User: The target is the B3 domain-containing protein At1g16640-like from Chenopodium quinoa, or a portion of it: MPEEGQTWFTVMINYEKQYELFVPERISKLFRRSREDVRVYRGDSTRIYQFKWNKIRDKSGIEIYFKEGWYDFVKDNSIEAGDILDLLYMGDGAFKVLIWRDGKDITSEFIEISSDSSVETEPKDNDAEREKAELNYTRHSR

The starting design is a 71-residue minibinder: SLTREEARMQLKFYRKARRWIQEMKESGKYSKAEVEETQFHVARIANNFLDMFLEEGYYDDAAELRALMAQ

The two are predicted to dock like this:
């Protein structure tokens, strides 16, 4: 295990974490001074959820957490209480997320039916746009 | 902080993960590399659970998890 090089963190989702996800300081310190936002994506999907992180000072220092945008990611990927998420920090504010349910990696199972065209109901005028995700639904897309 | 109920859910998750890995091996649908990658990630997840159990003082749950990991 690298010293500071542990760039993953793992959480079991409960009701609260579907709305707000706190980021361990060992990871948040890697981006919080140079970026206002993060980019989150599931597995090898090209669909990017970009949103601003939040800061709260008052507990044992400064805590960084995701809220707006995070919930969109949770809802779009049908993440439920009891799920285990791995958030791998890829550098430059990017997080790759793997999703585990009932002991099994279900990361590649979330977009098979969806019309990725439903994304066109929310074209947003911001610096980063949510791109249509490439469906990561090949037989070997793990 | 981790509750005792959440710790029990994490143990249940790990038991299911071991069962799934065995099913991967038996099905013939997964390469050796895919099985090993899943084993690696599940072990990493389990070590995180163990650290959390020890930090919270859930020593019986930690002992149970260590026993499962040693199988």
């Amino acid at each position: 295990m690298p010293e500071e090089g542990q760039t993953w963190f793992t959480v079991m989702i409960n009701y609260e974490k579907q709305y707000e996800l706190f980021v361990p300081e060992r990871i948040s310190k890697l981006f919080r001074r140079s970026r206002e936002d993060v980019r989150v994506y599931r597995g090898d999907s090209t669909r990017i959820y970009q949103f601003k992180w939040n800061k709260i000072r008052d507990k044992s220092g400064i805590e960084i957490y995701f809220k707006e945008g995070w919930y969109d990611f949770v809802k779009d990927n049908s993440i439920e209480a009891g799920d285990i998420l791995d958030l791998l920090y890829m550098g430059d504010g990017a997080f790759k997320v793997l999703i585990w349910r009932d002991g099994k990696d279900i990361t590649s199972e979330f977009i098979e039916i969806s019309s990725d065209s439903s994304v066109e109901t929310e074209p947003k005028d911001n610096d980063a746009e949510r791109e249509k995700a490439e469906l990561n639904y090949t037989r070997h897309s793990r | 902080s981790l509750t005792r109920e959440e710790a029990r859910m994490q143990l249940k998750f790990y038991r299911k993960a071991r069962r799934w890995i065995q099913e991967m091996k038996e099905s013939g649908k997964y390469s050796k590399a895919e099985v090993e990658e899943t084993q690696f990630h599940v072990a990493r997840i389990a070590n995180n659970f163990l650290d959390m159990f020890l930090e919270e003082g859930y020593y019986d749950d930690a002992a149970e998890l260590r026993a499962l990991m040693a199988q």

Where does it sit on the target?

Expert: Two binder helices lie across a set of target strands and their neighbouring loops. Helix 1 runs from the target's Met12 and Asn14, past Ile84 and Trp100, to the loop holding Asp102, Gly103 and Lys104. Helix 2 covers the target's Trp8, Thr10, Ile84, Asp86 and Trp100. Every effect described here rests on how a model judges the predicted interface, so structures and outcomes alike are computed, not measured.

User: What does Val42Leu do in the first trial?

Expert: It is predicted to impair binding severely. Leucine rests against the target's Trp100 from helix 2, as valine does, but binder His41 loses that ring, and binder Glu6 and Met9 let go of the target's Asn14 and Met12. The longer side chain may be hard to accommodate among these particular neighbours. The starting sequence remains the working design.

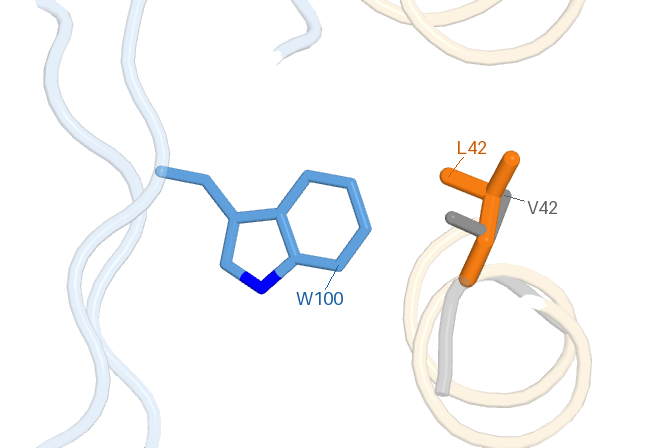
Val42Leu beside the target's Trp100, with the old side chain gray, the new one orange and target residues blue. These views use one predicted model apiece and draw its polar contacts as dashes; the discussion ignores those that don't recur across predictions.

User: What about Gln10Asp + Phe13Ile + Phe40Met + Val42Trp?

Expert: This set is expected to hurt badly, and the binder can no longer be placed reliably. In the working design, Gln10 touches the target's Met12, Phe13 covers its Ile84, Trp100 and Gly103, and Val42 also meets Trp100, while Phe40 has no lasting partner. Removing one ring and adding a larger one nearby could spoil the fit, but no single change can be blamed.

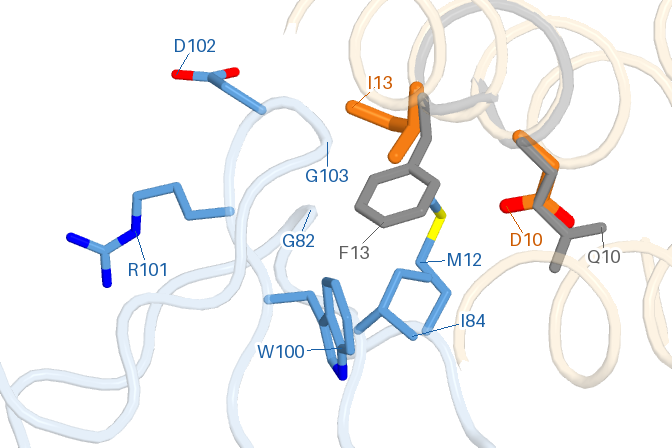
Phe13Ile and Gln10Asp, with target residues including Met12, Ile84 and Trp100.

User: How does Lys16Tyr + Arg44Met fare?

Expert: The pair is predicted to impair binding greatly, leaving no trustworthy pose. Binder Lys16 forms a salt bridge with the target's Asp102. Binder Arg44 forms another with Asp86, while lying against the target's Trp8 and hydrogen bonding to its Thr10. Neutral replacements can keep neither charge pair, which is a plausible cause.

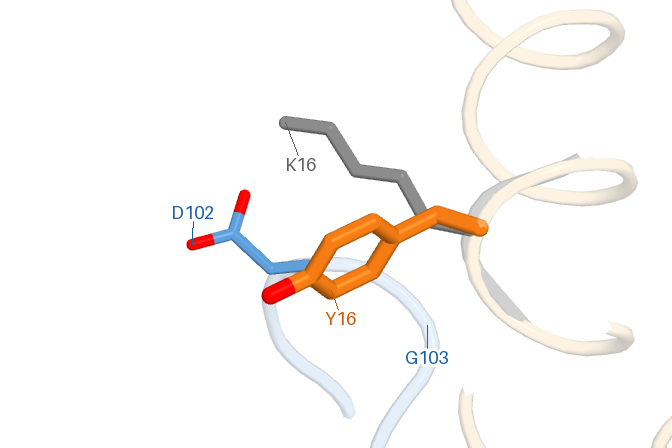
Lys16Tyr near the target's Asp102 and Gly103.

User: And Glu5Arg + Trp20Tyr?

Expert: Together they are expected to help, and both enter the working design. Position 5 on helix 1 makes no consistent contact with either side chain. Farther along that helix, tyrosine leans on the target's Lys104 just as tryptophan does. Either ring suits the hydrocarbon stem of a lysine, so the contacts don't explain the gain.

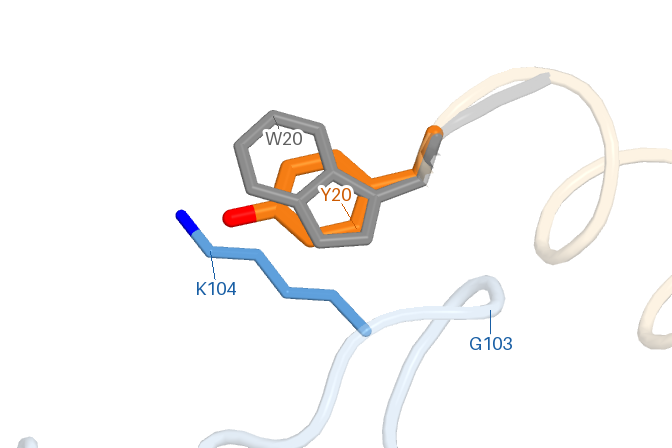
Trp20Tyr with the target's Gly103 and Lys104.

User: What happens with Ile45Val?

Expert: It is predicted to impair binding sharply. Ile45 sits on helix 2 among the target's Thr10, Asp86 and Trp100, and with valine the binder's placement becomes uncertain. Valine is only one carbon smaller, which suggests that this spot needs to be filled closely.

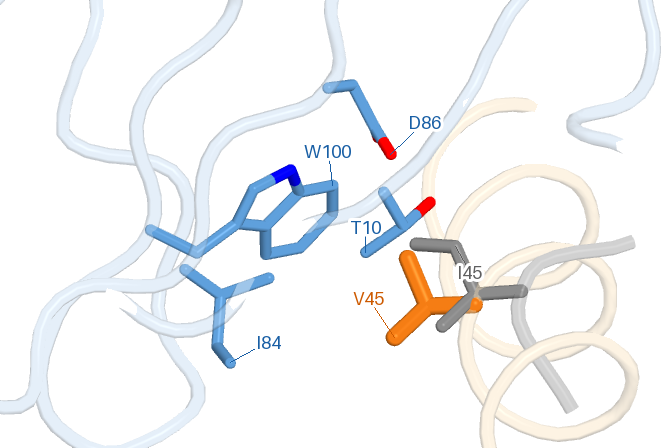
Ile45Val among the target's Thr10, Ile84, Asp86 and Trp100.

User: How does Thr3Gln + Phe13Trp compare with the working design?

Expert: It is expected to hurt. Binder position 3, in a loop, has no regular partner before or after. Trp13 keeps phenylalanine's contacts with the target's Ile84, Trp100, Asp102 and Gly103 and adds Met12, but the binder shifts. Its Glu6 gains a salt bridge to target Lys17, while its His41 and Asn48 stop packing against target Trp8 and Thr10. The larger ring may gain its reach at the expense of helix 2.

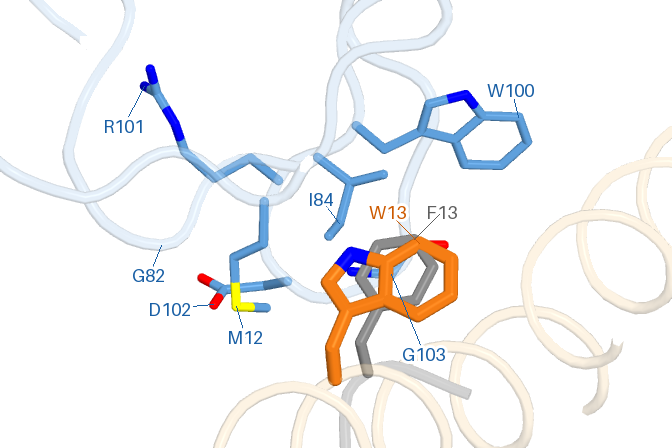
Phe13Trp, with target residues including Met12, Ile84, Trp100 and Asp102.

User: What comes of Lys12Arg + Arg44Lys?

Expert: These swaps are predicted to impair binding greatly, although both preserve charge. Binder position 12 has no stable contact either way. Lys44 still lies against the target's Trp8 but loses the salt bridge to Asp86. That loss is the likelier cause, since lysine lacks the reach and the forked, hydrogen-bonding tip of arginine.

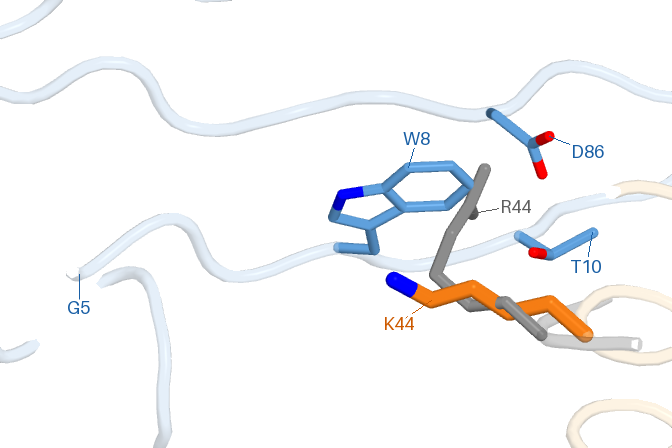
Arg44Lys with the target's Gly5, Trp8, Thr10 and Asp86.

User: What about Arg5Tyr + Met9Trp + Ala17Thr + Arg44Lys?

Expert: The combination is expected to hurt severely, and no dependable pose emerges. Besides replacing Arg44 again, it adds bulk where binder Met9 meets the target's Met12 and where binder Ala17 meets its Gly103. Binder Arg5 has no steady contact to lose. The individual effects can't be separated.

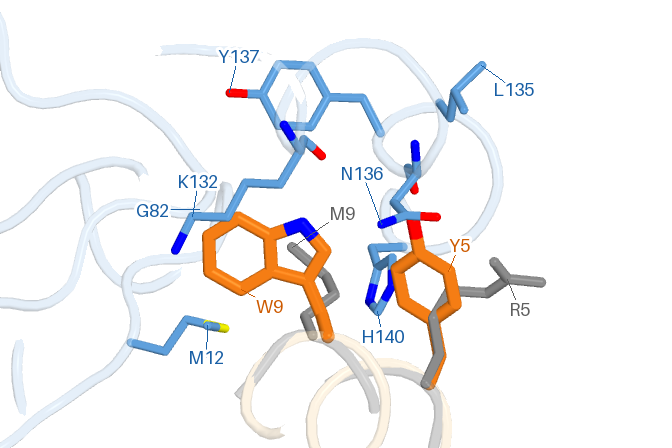
Met9Trp and Arg5Tyr, with target residues including Met12, Gly82, Leu135 and Tyr137.

User: What does Gln10Phe do?

Expert: This change is predicted to improve binding and joins the working design. Glutamine on helix 1 touches the target's Met12, whereas phenylalanine settles against its Ile84. The binder shifts, bringing its Glu6 and Phe49 onto Met12, though its Asn48 stops packing against target Thr10. A nonpolar ring probably suits this greasy patch better than a polar amide does.

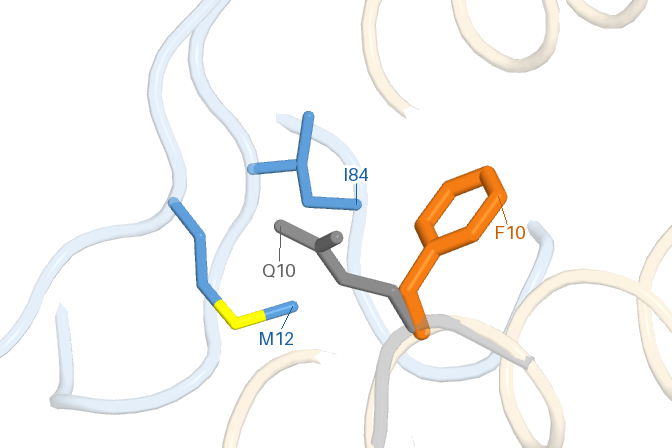
Gln10Phe beside the target's Met12 and Ile84.

User: And Lys16Asn + Lys32Glu + His41Lys + Val42Leu?

Expert: The set is expected to help, so all four are carried forward. Binder Asn16 trades lysine's salt bridge with the target's Asp102 for a hydrogen bond to that residue's backbone. On helix 2, Lys41 keeps histidine's contact with target Trp100, adds Leu98 and forms a salt bridge with Asp105, using both its nonpolar stem and its charged tip. Binder Leu42 stays on Trp100, and position 32 has no persistent contact.

Val42Leu alone is expected to hurt the starting design badly, so either its new surroundings accommodate it or the other changes outweigh its cost.

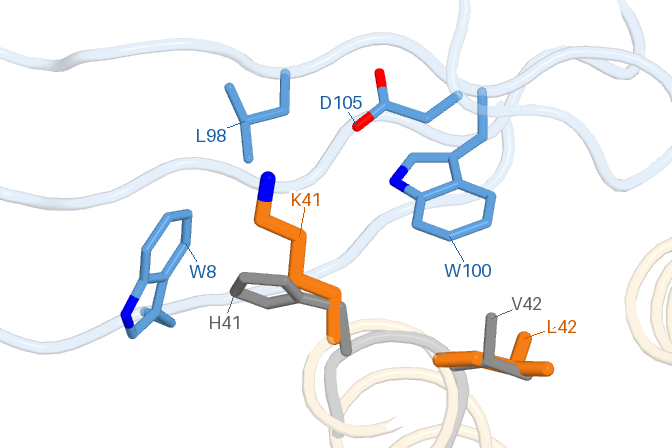
His41Lys and Val42Leu with the target's Trp8, Leu98, Trp100 and Asp105.

User: How does Glu6Ser turn out?

Expert: Serine here is predicted to impair binding. Glu6 on helix 1 lies against the target's Met12 and hydrogen bonds to its Asn14, while serine only grazes Met12 and seems too short to reach Asn14. Elsewhere, binder Asn16 loses its backbone bond to target Asp102, although binder Ile45 picks up target Ile84.

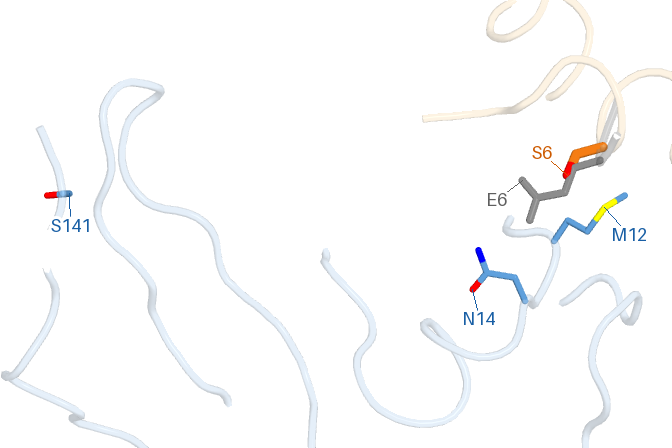
Glu6Ser with the target's Met12, Asn14 and Ser141.

User: What is the effect of Leu2Ile + Arg5Phe + Phe13His + Ala17Lys?

Expert: They are expected to hurt a great deal, with the binder's position left unresolved. Binder positions 2 and 5 have no regular partners to begin with. Histidine puts a smaller, more polar ring where Phe13 covers the target's Ile84 and Trp100, and lysine puts a long charged chain where Ala17 fits against its Gly103. Either could be responsible.

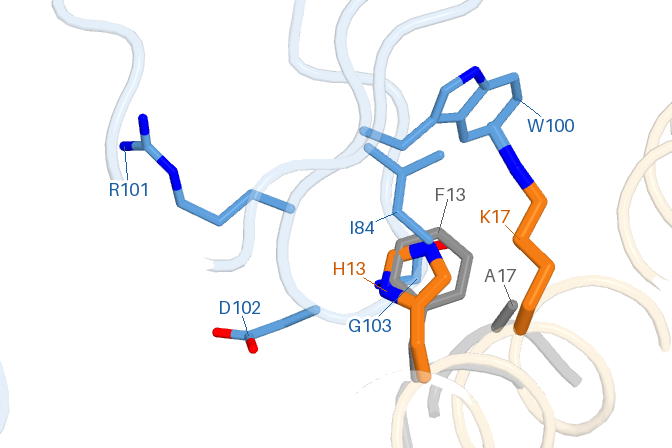
Phe13His and Ala17Lys, with target residues including Ile84, Trp100 and Gly103.

User: What about Arg44Ile?

Expert: It is predicted to impair binding. Isoleucine keeps the contact with the target's Trp8 but cannot pair with Asp86. The pose moves, and binder Lys41, Leu42 and Ile45 lose target Leu98, Trp100 and Asp86 respectively, though Ile45 gains Ile84. This lone change supports the idea that arginine's salt bridge helps hold helix 2 in place.

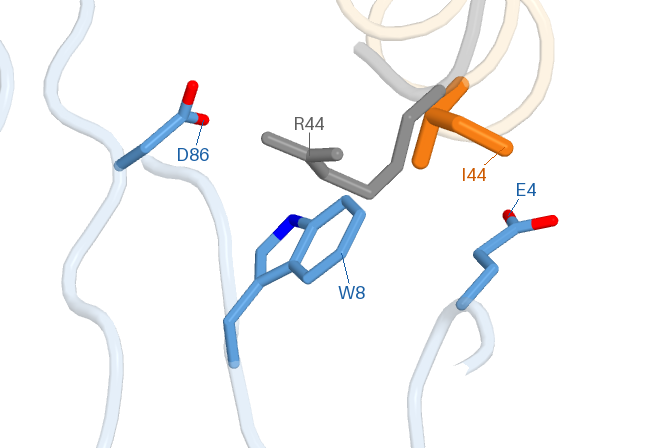
Arg44Ile with the target's Glu4, Trp8 and Asp86.

User: How does Leu2Gly + Phe10Tyr + Tyr20Arg + Lys41Gln do?

Expert: This group is expected to hurt heavily. In a shifted pose, binder Arg20 keeps tyrosine's contacts with the target's Gly103 and Lys104 and adds a salt bridge and a backbone hydrogen bond to Asp102, while binder Asn16 switches to that aspartate's side chain. However, binder Gln41 loses target Leu98 and the Asp105 salt bridge, and binder Tyr10 retains target Ile84 but not Met12. Position 2 remains uninvolved. The new bonds apparently cannot make up for the losses.

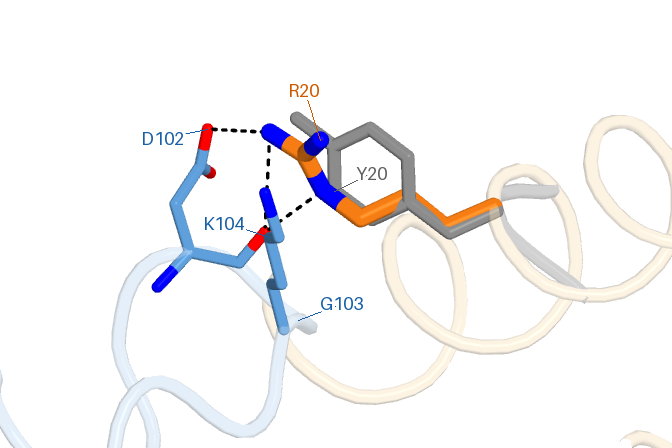
Tyr20Arg beside the target's Asp102, Gly103 and Lys104.

User: And Phe10Asn + Ala17Met + Tyr20Val + Leu42Ile?

Expert: These are predicted to impair binding severely, and the complex has no reliable arrangement. The binder gives up two rings, one over the target's Met12 and Ile84 and one over its Gly103 and Lys104. It also gains bulk facing Gly103 and changes its branching beside target Trp100. Lost packing and crowding may both contribute.

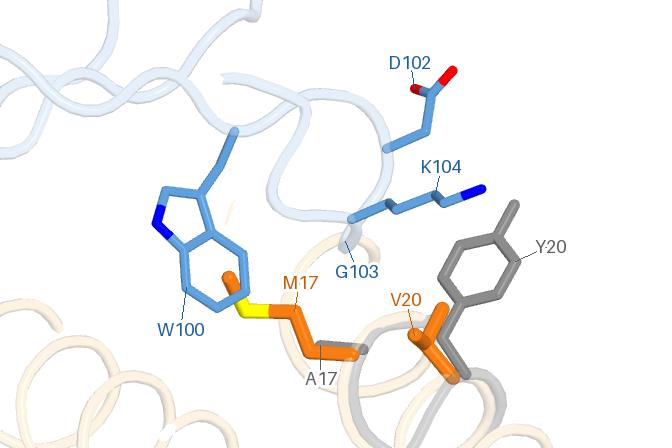
Tyr20Val and Ala17Met with the target's Trp100, Asp102, Gly103 and Lys104.

User: What does Ile45Arg + Phe49Tyr do?

Expert: The pair is expected to hurt badly. Binder Arg45 forms a salt bridge with the target's Asp86 and touches Ile84 and Trp100, but leaves Thr10. Phe49, also on helix 2, rests on the target's Met12 and Ile84, whereas tyrosine only brushes them and Val11. The binder shifts, and its Asn16, Lys41 and Leu42 each lose a contact. Both sites seem to prefer nonpolar side chains, despite the nearby aspartate.

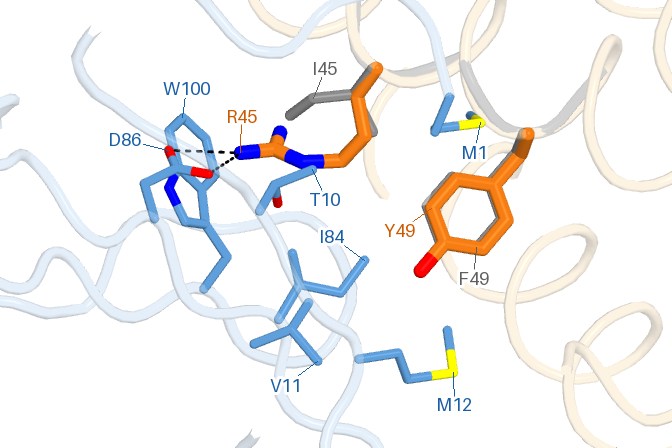
Ile45Arg and Phe49Tyr, with target residues including Met12, Ile84, Asp86 and Trp100.

User: What happens with Ile45Leu?

Expert: Leucine is predicted to impair binding. It keeps the target's Thr10 and Trp100 but exchanges Asp86 for Ile84, and binder Lys41 slips off target Leu98. Leucine matches isoleucine in size and differs in branching, so this trial and the valine one together suggest that shape and volume both matter.

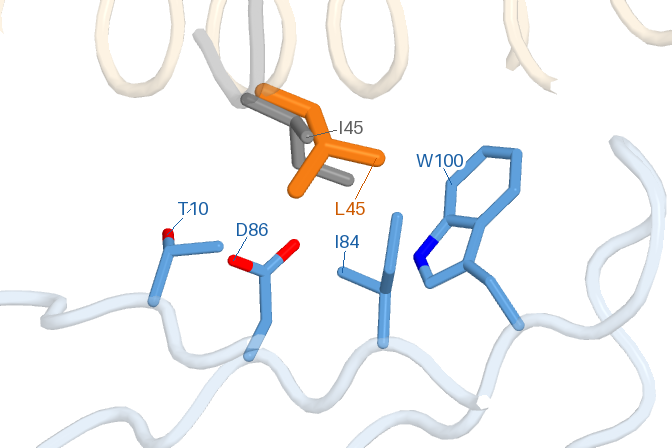
Ile45Leu among the target's Thr10, Ile84, Asp86 and Trp100.

User: Which design comes out best overall?

Expert: It is the working design carrying Glu5Arg + Gln10Phe + Lys16Asn + Trp20Tyr + Lys32Glu + His41Lys + Val42Leu. Together these are predicted to improve binding greatly over the start, with a confidently modelled interface.

Its sequence is: SLTRREARMFLKFYRNARRYIQEMKESGKYSEAEVEETQFKLARIANNFLDMFLEEGYYDDAAELRALMAQ

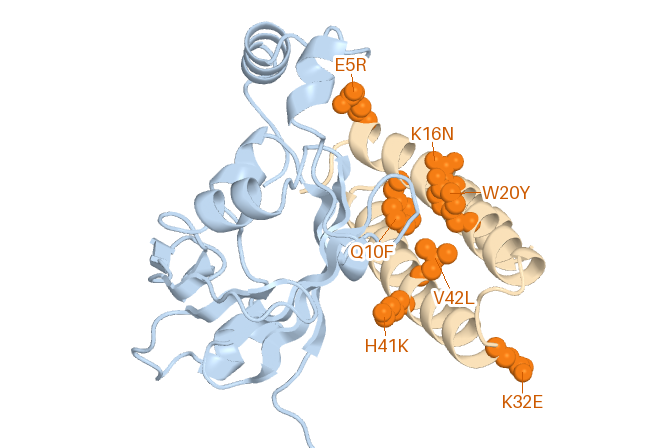
The whole final complex, with the target pale blue, the binder pale orange and side chains that differ from the start as orange spheres.

User: What does this target want from a binder?

Expert: The predictions favor a closely fitted nonpolar centre over the target's Met12, Ile84 and Trp100. The binder supplies it with phenylalanines at 10, 13 and 49 and isoleucine at 45, flanked by Met9 and Leu42. The evidence is most direct for Phe10 and Ile45, where single changes isolate the effect.

Around that centre, they favor long polar side chains on the binder: Arg44 for the target's Asp86, Glu6 for its Asn14 and, on evidence from combined changes, Lys41 for its Asp105. Binder Asn48 hydrogen bonds to target Thr10. Along the target loop from Asp102 to Lys104, the favored design offers a backbone hydrogen bond from Asn16, a small Ala17 and an aromatic Tyr20, though no trial isolates these.

The predictions argue against replacing binder Arg44, even with lysine, shortening Glu6, or shrinking or reshaping Ile45. More tentatively, they disfavor resizing the ring at 13, adding bulk at 17, and adding polarity at 10, 45 or 49. An extra salt bridge is not expected to help when it comes at the cost of the surrounding packing.